Engineer: The target is heme oxygenase from Martelella, possibly just one domain of this heme-degrading enzyme, and the binder is a 75-residue minibinder.

Target sequence: MELLAELRNNTSDLHQRLDRAVSRTPFASPEGYQRFLLMHARVLPQVERWLSAQPLYATLPGDRLRTAALARDLEALALSMPAGACVAGNSSSVAGLAYVLEGSRLGARYLLGQLAKAGAPYPVAFLRYGEGEDHWTSFRAWLAAQPANQSAVATAVTSARALFDAYLEAVCHLEGAQAQ

Starting binder: DDELEELIEEFEDYADYDNDDFLEDFIEELKEEDADSAEDAIKLLEKTYEEYKDELSEFFKKYAEFMIEELKKLL

Modelled complex:
């Protein structure tokens, strides 16, 4: 059917688990926001490096790489970029991985609102990246042009689920480390 | 008007990625009612929220509050 709908429907369980995991600590608390940034720092840079090397990803319009903005926020908090998980590889789907990363931009205004209510001067280059750009609309158009046969859907879903799993592992790791 | 359209598009985009029955029904009702003012959108959102409030996750309760707050800025 439609690749976007297949991705959404076949990852919603992991997405709900991730939402619950990140919500266990108030987002706008110092601990919550640092976990949010470090969660992305453990996952996003490797996936972006892999995607940026793929000819298919080059056909997705716009400047989308957020690793530098993330690094700036970590530096402002006196945090190092952690060693990352290796999620993207030879069997990965560009569409599946891009779906998770592009979707993670959605809700940025909600999250920025939470930080503003807290009143602390958080560094927000990552959350503000691409502000004013319509990254999701151009991504949807690009995704609609991708193959949506059974094999393409299965590969995209597998990659997207692996990426959500990597985010869940990152959150659990960070909660375990900080709890001790 | 342009601001309302952009805001509704943001909610629709979020529904494409992180959907819930509450958000899906709100978007459908906006389209069915052809709501074209922030006041009408707020009325629909509050109606839909009341239908789902006992079933919403904590995340979607907070996101619904965000939606109302953003729409109210346009009044």
């Amino acid at each position: 059917m439609e690749l976007l709908a297949e991705l959404r429907n076949n990852t919603s369980d992991l997405h709900q688990r991730l939402d619950r995991a990140v919500s266990r600590t108030p987002f706008a608390s110092p601990e919550g926001y640092q976990r949010f940034l470090l969660m992305h720092a453990r996952v996003l840079p490797q996936v972006e490096r892999w995607l940026s090397a793929q000819p298919l990803y080059a056909t997705l319009p716009g400047d989308r790489l957020r690793t530098a903005a993330l690094a700036r926020d970590l530096e402002a908090l006196a945090l190092s970029m952690p060693a990352g998980a290796c999620v993207a590889g030879n069997s990965s789907s560009v569409a599946g991985l891009a779906y998770v990363l592009e979707g993670s931009r959605l809700g940025a205004r909600y999250l920025l609102g939470q930080l503003a209510k807290a009143g602390a001067p958080y560094p927000v280059a990552f959350l503000r990246y691409g502000e004013g750009e319509d990254h999701w609309t151009s991504f949807r158009a690009w995704l609609a042009a991708q193959p949506a046969n059974q094999s393409a859907v299965a590969t995209a879903v597998t990659s997207a689920r692996a990426l959500f799993d990597a985010y869940l592992e990152a959150v659990c790791h960070l909660e375990g480390a900080q709890a001790q | 008007d342009d601001e309302l359209e952009e805001l509704i598009e943001e909610f629709e985009d979020y529904a494409d990625y992180d959907n819930d029955d509450f958000l899906e029904d709100f978007i459908e009702e906006l389209k069915e009612e052809d709501a074209d003012s922030a006041e009408d959108a707020i009325k629909l959102l509050e109606k839909t929220y009341e239908e789902y409030k006992d079933e919403l996750s904590e995340f979607f309760k907070k996101y619904a509050e965000f939606m109302i707050e953003e729409l109210k800025k346009l009044l």

What does the site look like?

Analyst: It is mostly helical. The target offers a largely nonpolar patch around Y99, G103, L106 and W136, an aromatic ring at Y110, and positive charges at R8, R109, K117 and R140. Binder helices 1 and 4 face it. Every structure and binding outcome here comes from computation, and none is a measurement.

Engineer: The first step substitutes F66I and E70D in helix 4. F66 rests against target R109 and Y110, and E70 forms a salt bridge with R109. What happens?

Analyst: Predicted affinity decreases sharply, and no reliable pose emerges. Losing the ring or shortening the acid could be responsible. The starting design remains the parent sequence, the one each step builds on and is compared with.

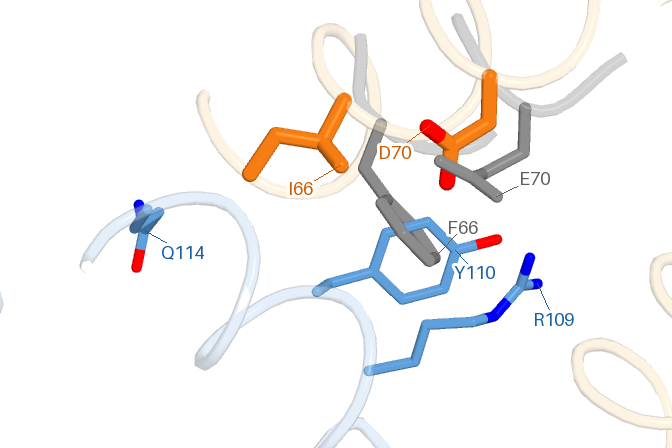
F66I and E70D beside target R109, Y110 and Q114, with old side chains gray, new ones orange and target residues blue. Only one of the repeated predictions is pictured each time, with dashes for its possible hydrogen bonds; the text goes by what most predictions agree on, which may be fewer bonds.

Engineer: What about E10Y and D13V in helix 1? E10 pairs with target R109, while D13 pairs with R140 and touches W136.

Analyst: The design ranks far worse, again without a trustworthy pose. Removing two acids that face arginines is a plausible cause.

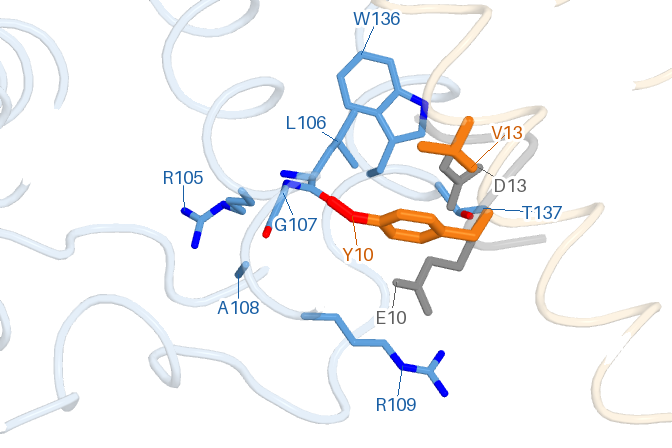
E10Y and D13V near target L106, R109 and W136.

Engineer: Take E10K, Y17F and F66L. E10 and F66 both meet target R109. Y17, in helix 1, sits in the nonpolar patch and hydrogen-bonds to the target's V100 backbone.

Analyst: Predicted binding is greatly reduced, and the binder's placement is uncertain. Lysine could repel target R109, but the three effects cannot be separated.

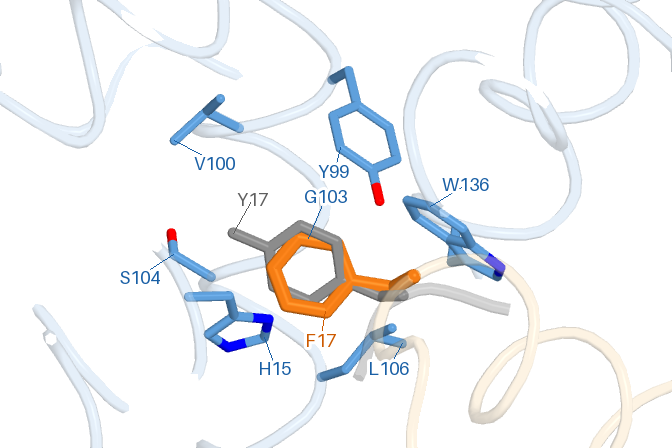
Y17F among target H15, Y99, V100, L106 and W136.

Engineer: And the loop substitutions N19G and S57T? N19 lies against target R8, and S57 has no lasting contact.

Analyst: This design ranks better and becomes the parent sequence. G19 only grazes target R8, and T57 makes no steady contact, so the contacts do not explain the gain.

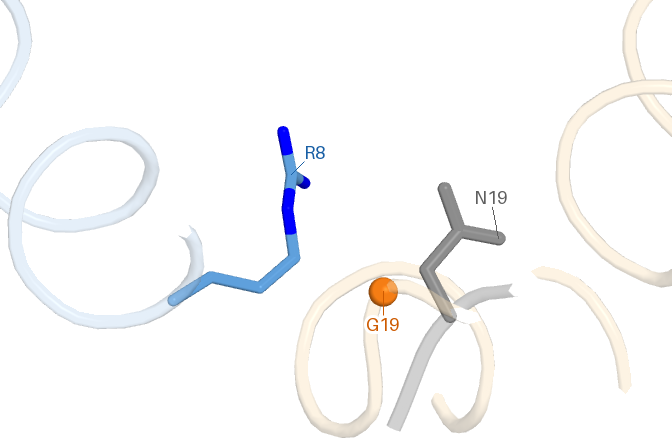
N19G beside target R8.

Engineer: Next come E24L, F59M and E70Q. E24 in helix 2 pairs with target R8, F59 in helix 4 leans on Y110, and E70 pairs with R109.

Analyst: The modelled interface deteriorates badly. Both salt bridges disappear, and M59 lies against target D19 instead of Y110. Losing charge pairs and ring packing together may be too much.

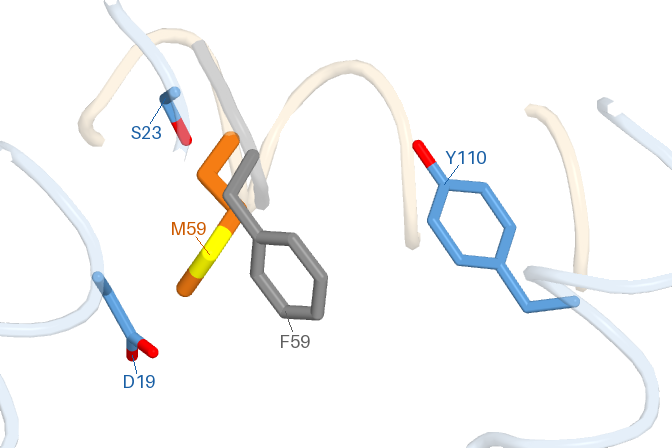
F59M with target D19, S23 and Y110.

Engineer: How do E10D, Y14W and F59D fare? E10 meets target R109, Y14 in helix 1 covers L106 and G107, and F59 touches Y110.

Analyst: This is expected to be a much weaker binder, and the pose shifts. D10 keeps the salt bridge, but W14 has no stable contact and D59 sits near the target's D19. Lost packing and repulsion between acids probably contribute.

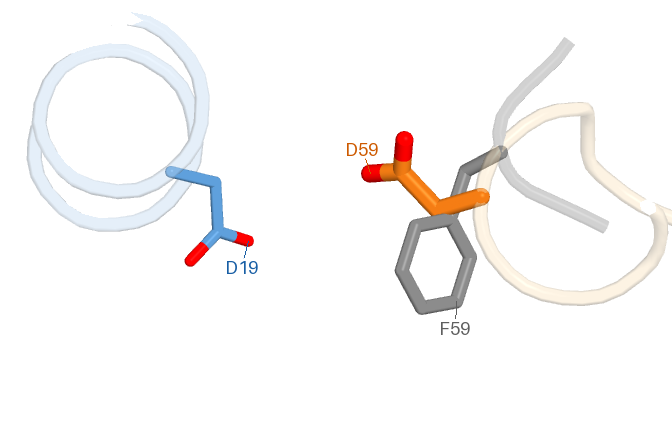
F59D near target D19, with the old binder overlaid on the new pose.

Engineer: Consider D16E, Y17F and D18T in helix 1. D16 touches target L4 and W136 and pairs with R140. Y17 occupies the nonpolar patch, and D18 touches target H15, close to the target's D19.

Analyst: Predicted affinity increases, and all three carry forward. E16 keeps the salt bridge and adds hydrogen bonds to target W136 and, through backbone, R8. F17 retains the ring packing without the bond to target V100, and T18 removes a like-charge pairing. Longer reach and less repulsion may both help.

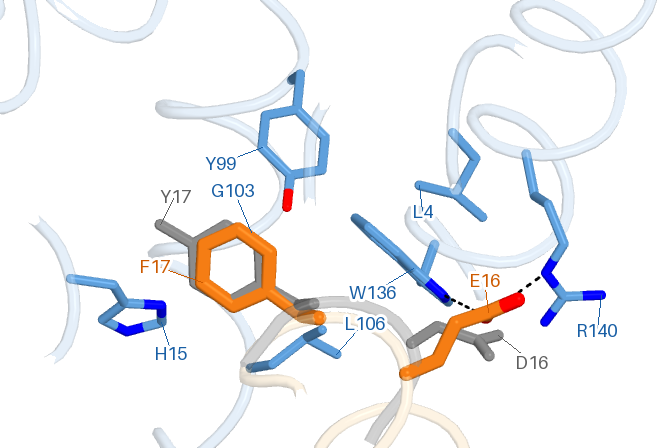
D16E and Y17F with target L4, H15, Y99, W136 and R140.

Engineer: What of E12D and K62G? E12 in helix 1 has no steady partner, and K62 in helix 4 lies along target Y110.

Analyst: Predicted binding is essentially unchanged, so the parent sequence stays. G62 hardly reaches target Y110, while binder E24 gains a salt bridge with R8. The lysine's packing looks dispensable.

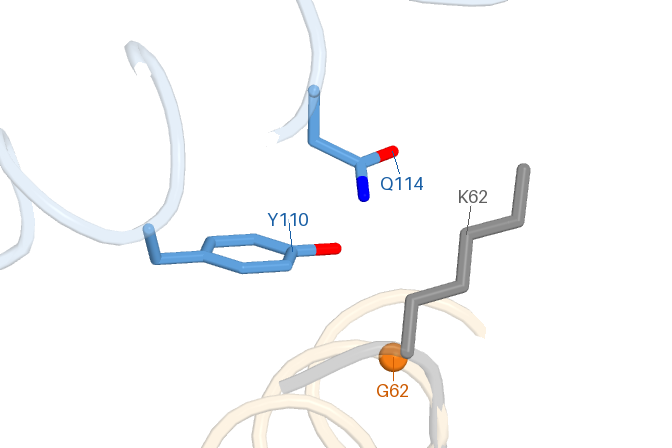
K62G near target Y110 and Q114.

Engineer: Suppose we take F17Y, T18A and G19D. F17 fills the nonpolar patch, T18 touches target H15, and G19 brushes R8.

Analyst: The design ranks worse. Y17 packs similarly but lacks the backbone hydrogen bond to target Y99, and A18 almost loses H15. The binder's new D19 touches target R8 and hydrogen-bonds to S12, which apparently does not compensate.

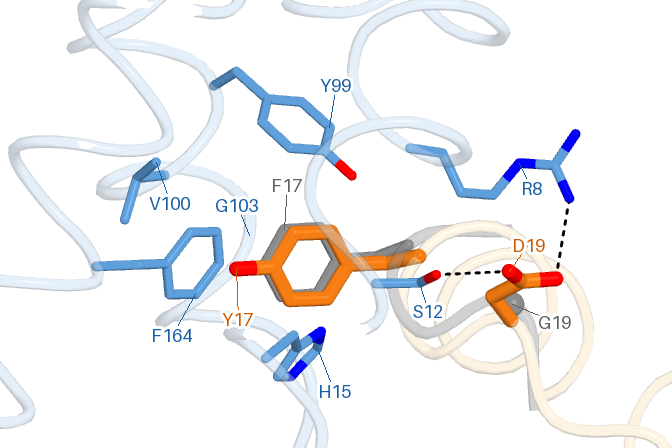
F17Y and G19D with target R8, S12, H15 and Y99.

Engineer: Now E10D, D13F and K62T. The old acids pair with target R109 and R140 respectively, and K62 touches Y110.

Analyst: It ranks about level, and nothing carries forward. D10 and E70 both lose their salt bridges to target R109, while F13 packs against L106 and W136, and T62 still touches Y110. New nonpolar contact may offset the lost charge pairs.

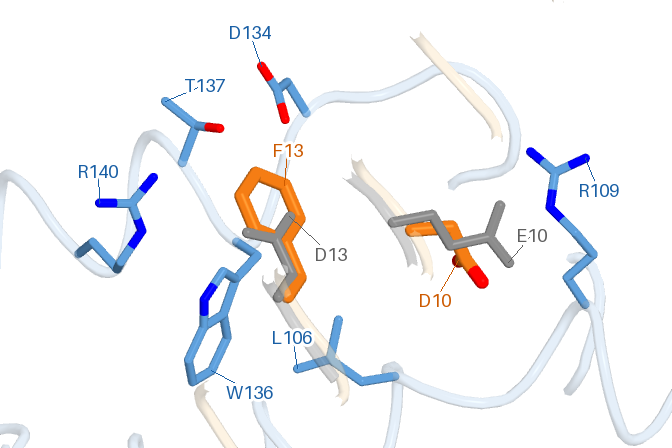
E10D and D13F near target L106, R109, W136 and R140.

Engineer: And E10K, F59I and E69S? E10 pairs with target R109, F59 touches Y110, and E69 in helix 4 pairs with K117.

Analyst: Predicted affinity decreases steeply. K10 puts a positive charge beside target R109, I59 leaves Y110, and S69 has no steady partner. Repulsion probably compounds the lost contacts.

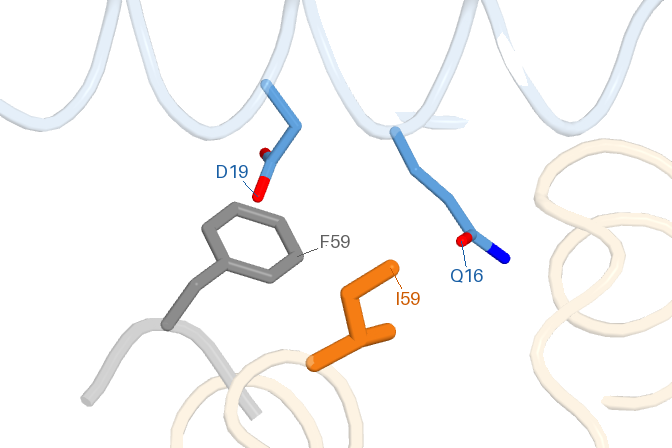
F59I near target Q16 and D19, with the old binder overlaid on the new pose.

Engineer: What follows from T18V, F59H and K62S? T18 contacts target H15, and the other two contact Y110.

Analyst: The predicted ranking hardly moves, so the parent sequence stands. V18 and H59 keep those partners, and S62 hydrogen-bonds to target Y110 and Q114, though binder E16 loses two hydrogen bonds. Histidine's ring may stand in for phenylalanine's where methionine, aspartate and isoleucine do not.

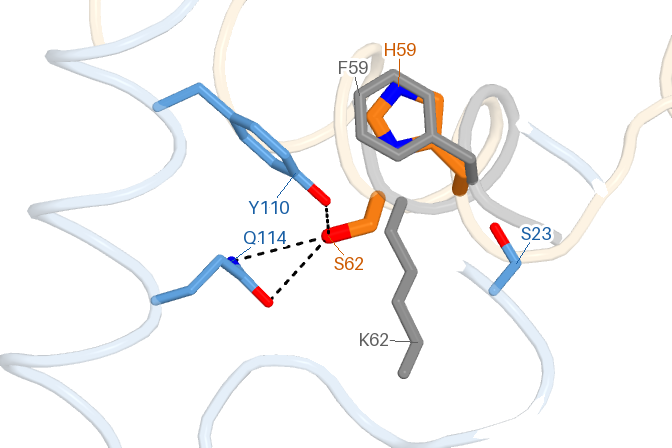
F59H and K62S with target S23, Y110 and Q114.

Engineer: Take E16S, F17Y and E70N. E16 links to target L4, R8, W136 and R140, F17 sits in the patch, and E70 pairs with R109.

Analyst: The modelled interface deteriorates. S16 only hydrogen-bonds to target R8, and N70 trades its salt bridge for a hydrogen bond. Y17 bonds to the target's V100 backbone but loses W136. The combined losses around target W136 and R140 may matter.

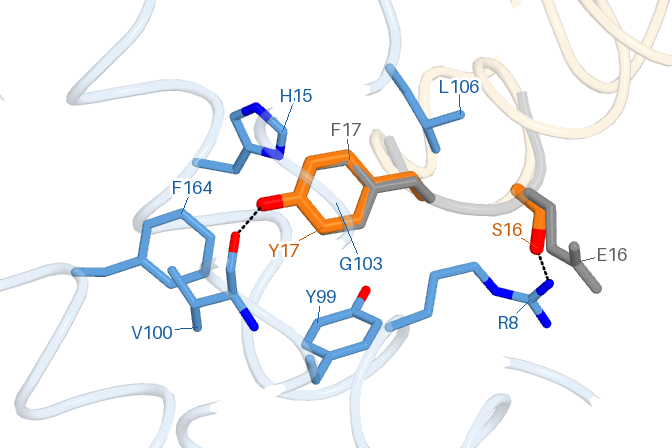
E16S and F17Y with target R8, H15, Y99 and V100.

Engineer: How about E16F and Y63R? E16 has those same four partners, and Y63 in helix 4 rests on target Y110.

Analyst: A weaker binder is expected. F16 packs against target L4 and R8 but gives up W136 and R140. R63 touches and hydrogen-bonds to target Y110, while F59 loses it. As with serine, the missing acid at binder position 16 is a likely cost.

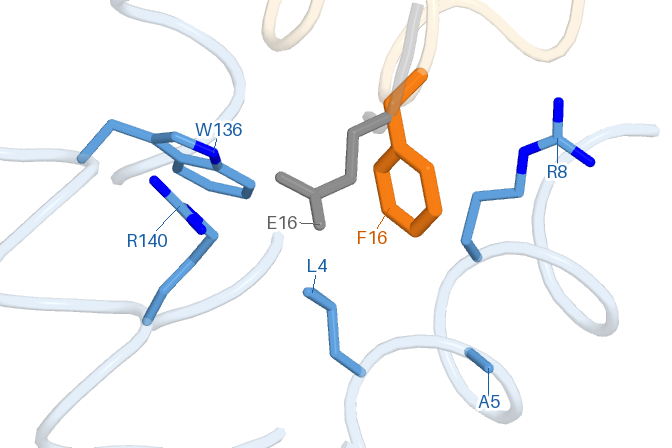
E16F among target L4, R8, W136 and R140.

Engineer: Next are E6A in helix 1, and F66W and I68L in helix 4. Only F66 has steady contacts, with target R109 and Y110.

Analyst: The modelled interface improves, giving a new parent sequence. W66 keeps both partners, and its broader ring may cover them better, consistent with the losses in designs carrying isoleucine or leucine there. A6 and L68 make no steady contact but could act indirectly.

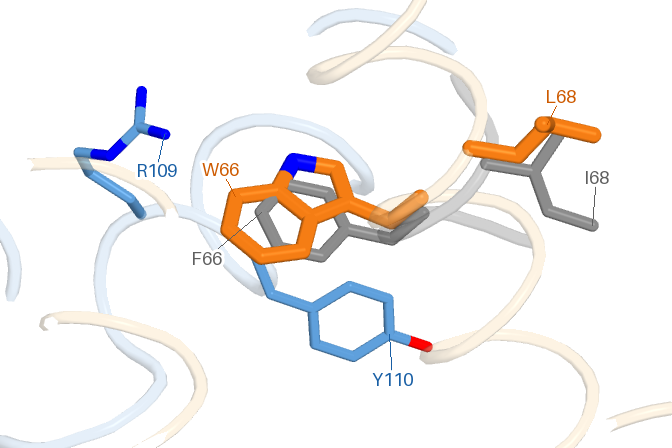
F66W and I68L, with target R109 and Y110.

Engineer: What about D1S, D20N and E70Q? D1 and D20 are loop residues without lasting contacts, and E70 pairs with target R109.

Analyst: Predicted binding is about the same, and the parent sequence is kept. Q70 hydrogen-bonds to target R109, so that salt bridge seems replaceable here. This suggests the earlier large loss with E70Q involves its companion substitutions.

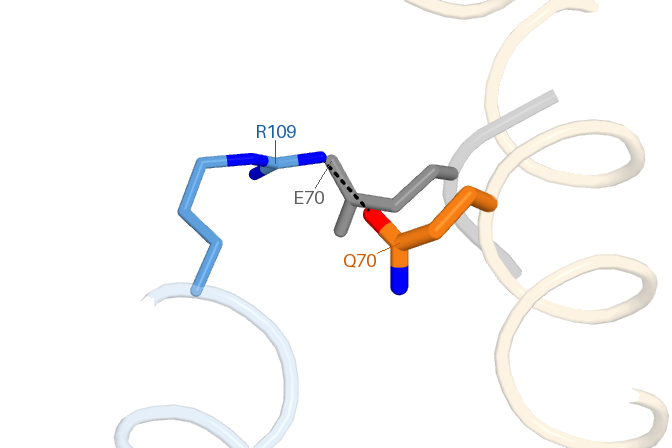
E70Q beside target R109.

Engineer: And E10K, Y63W and E69K? The old residues meet target R109, Y110 and K117, respectively.

Analyst: The design ranks far worse. W63 packs on target G107 and Y110, but F59 loses Y110, K10 has no steady contact, and K69 scarcely reaches K117. Reversing two charges that face basic residues is the likely problem.

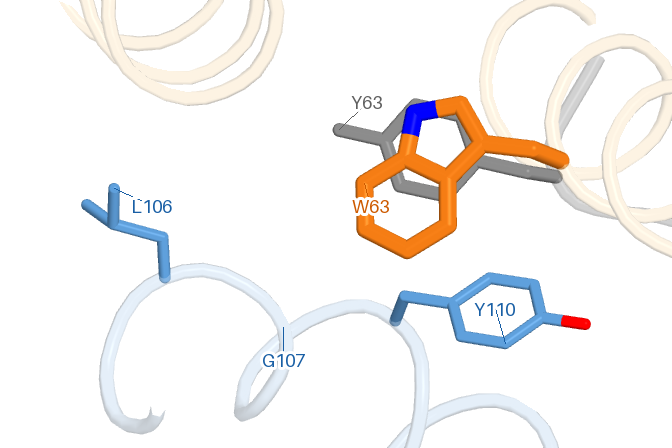
Y63W with target L106, G107 and Y110.

Engineer: Which design comes out best overall?

Analyst: The one carrying E6A, D16E, Y17F, D18T, N19G, S57T, F66W and I68L. It ranks far better than the start, with a confidently predicted interface.

Final binder: DDELEALIEEFEDYAEFTGDDFLEDFIEELKEEDADSAEDAIKLLEKTYEEYKDELTEFFKKYAEWMLEELKKLL

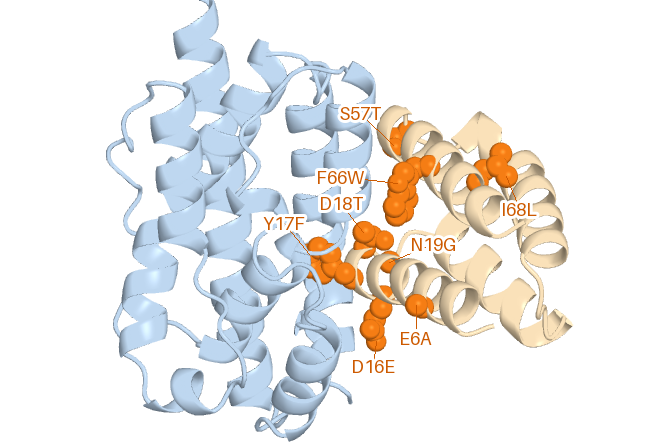
The final complex, with the target pale blue, the binder pale orange and side chains that differ from the start as orange spheres.

Engineer: So what does this target want from a binder?

Analyst: Every step combines substitutions, so individual preferences are inferences. On helix 1, the predictions favor Y14 against target L106 and G107, F17 in the nonpolar patch, and E16 reaching target W136 and R140. They also favor a neutral residue at 18, followed by glycine.

On helix 4, they favor rings at 59, 63 and 66 around target Y110, with tryptophan at 66. Acids at binder positions 10 and 69 suit target R109 and K117. Position 62 is tolerant, and 70 can take glutamine.

The predictions argue against lysine at 10 or 69, giving up the acid at 16, replacing the rings at 59 or 66 with nonaromatic side chains, and placing an acid beside the target's D19.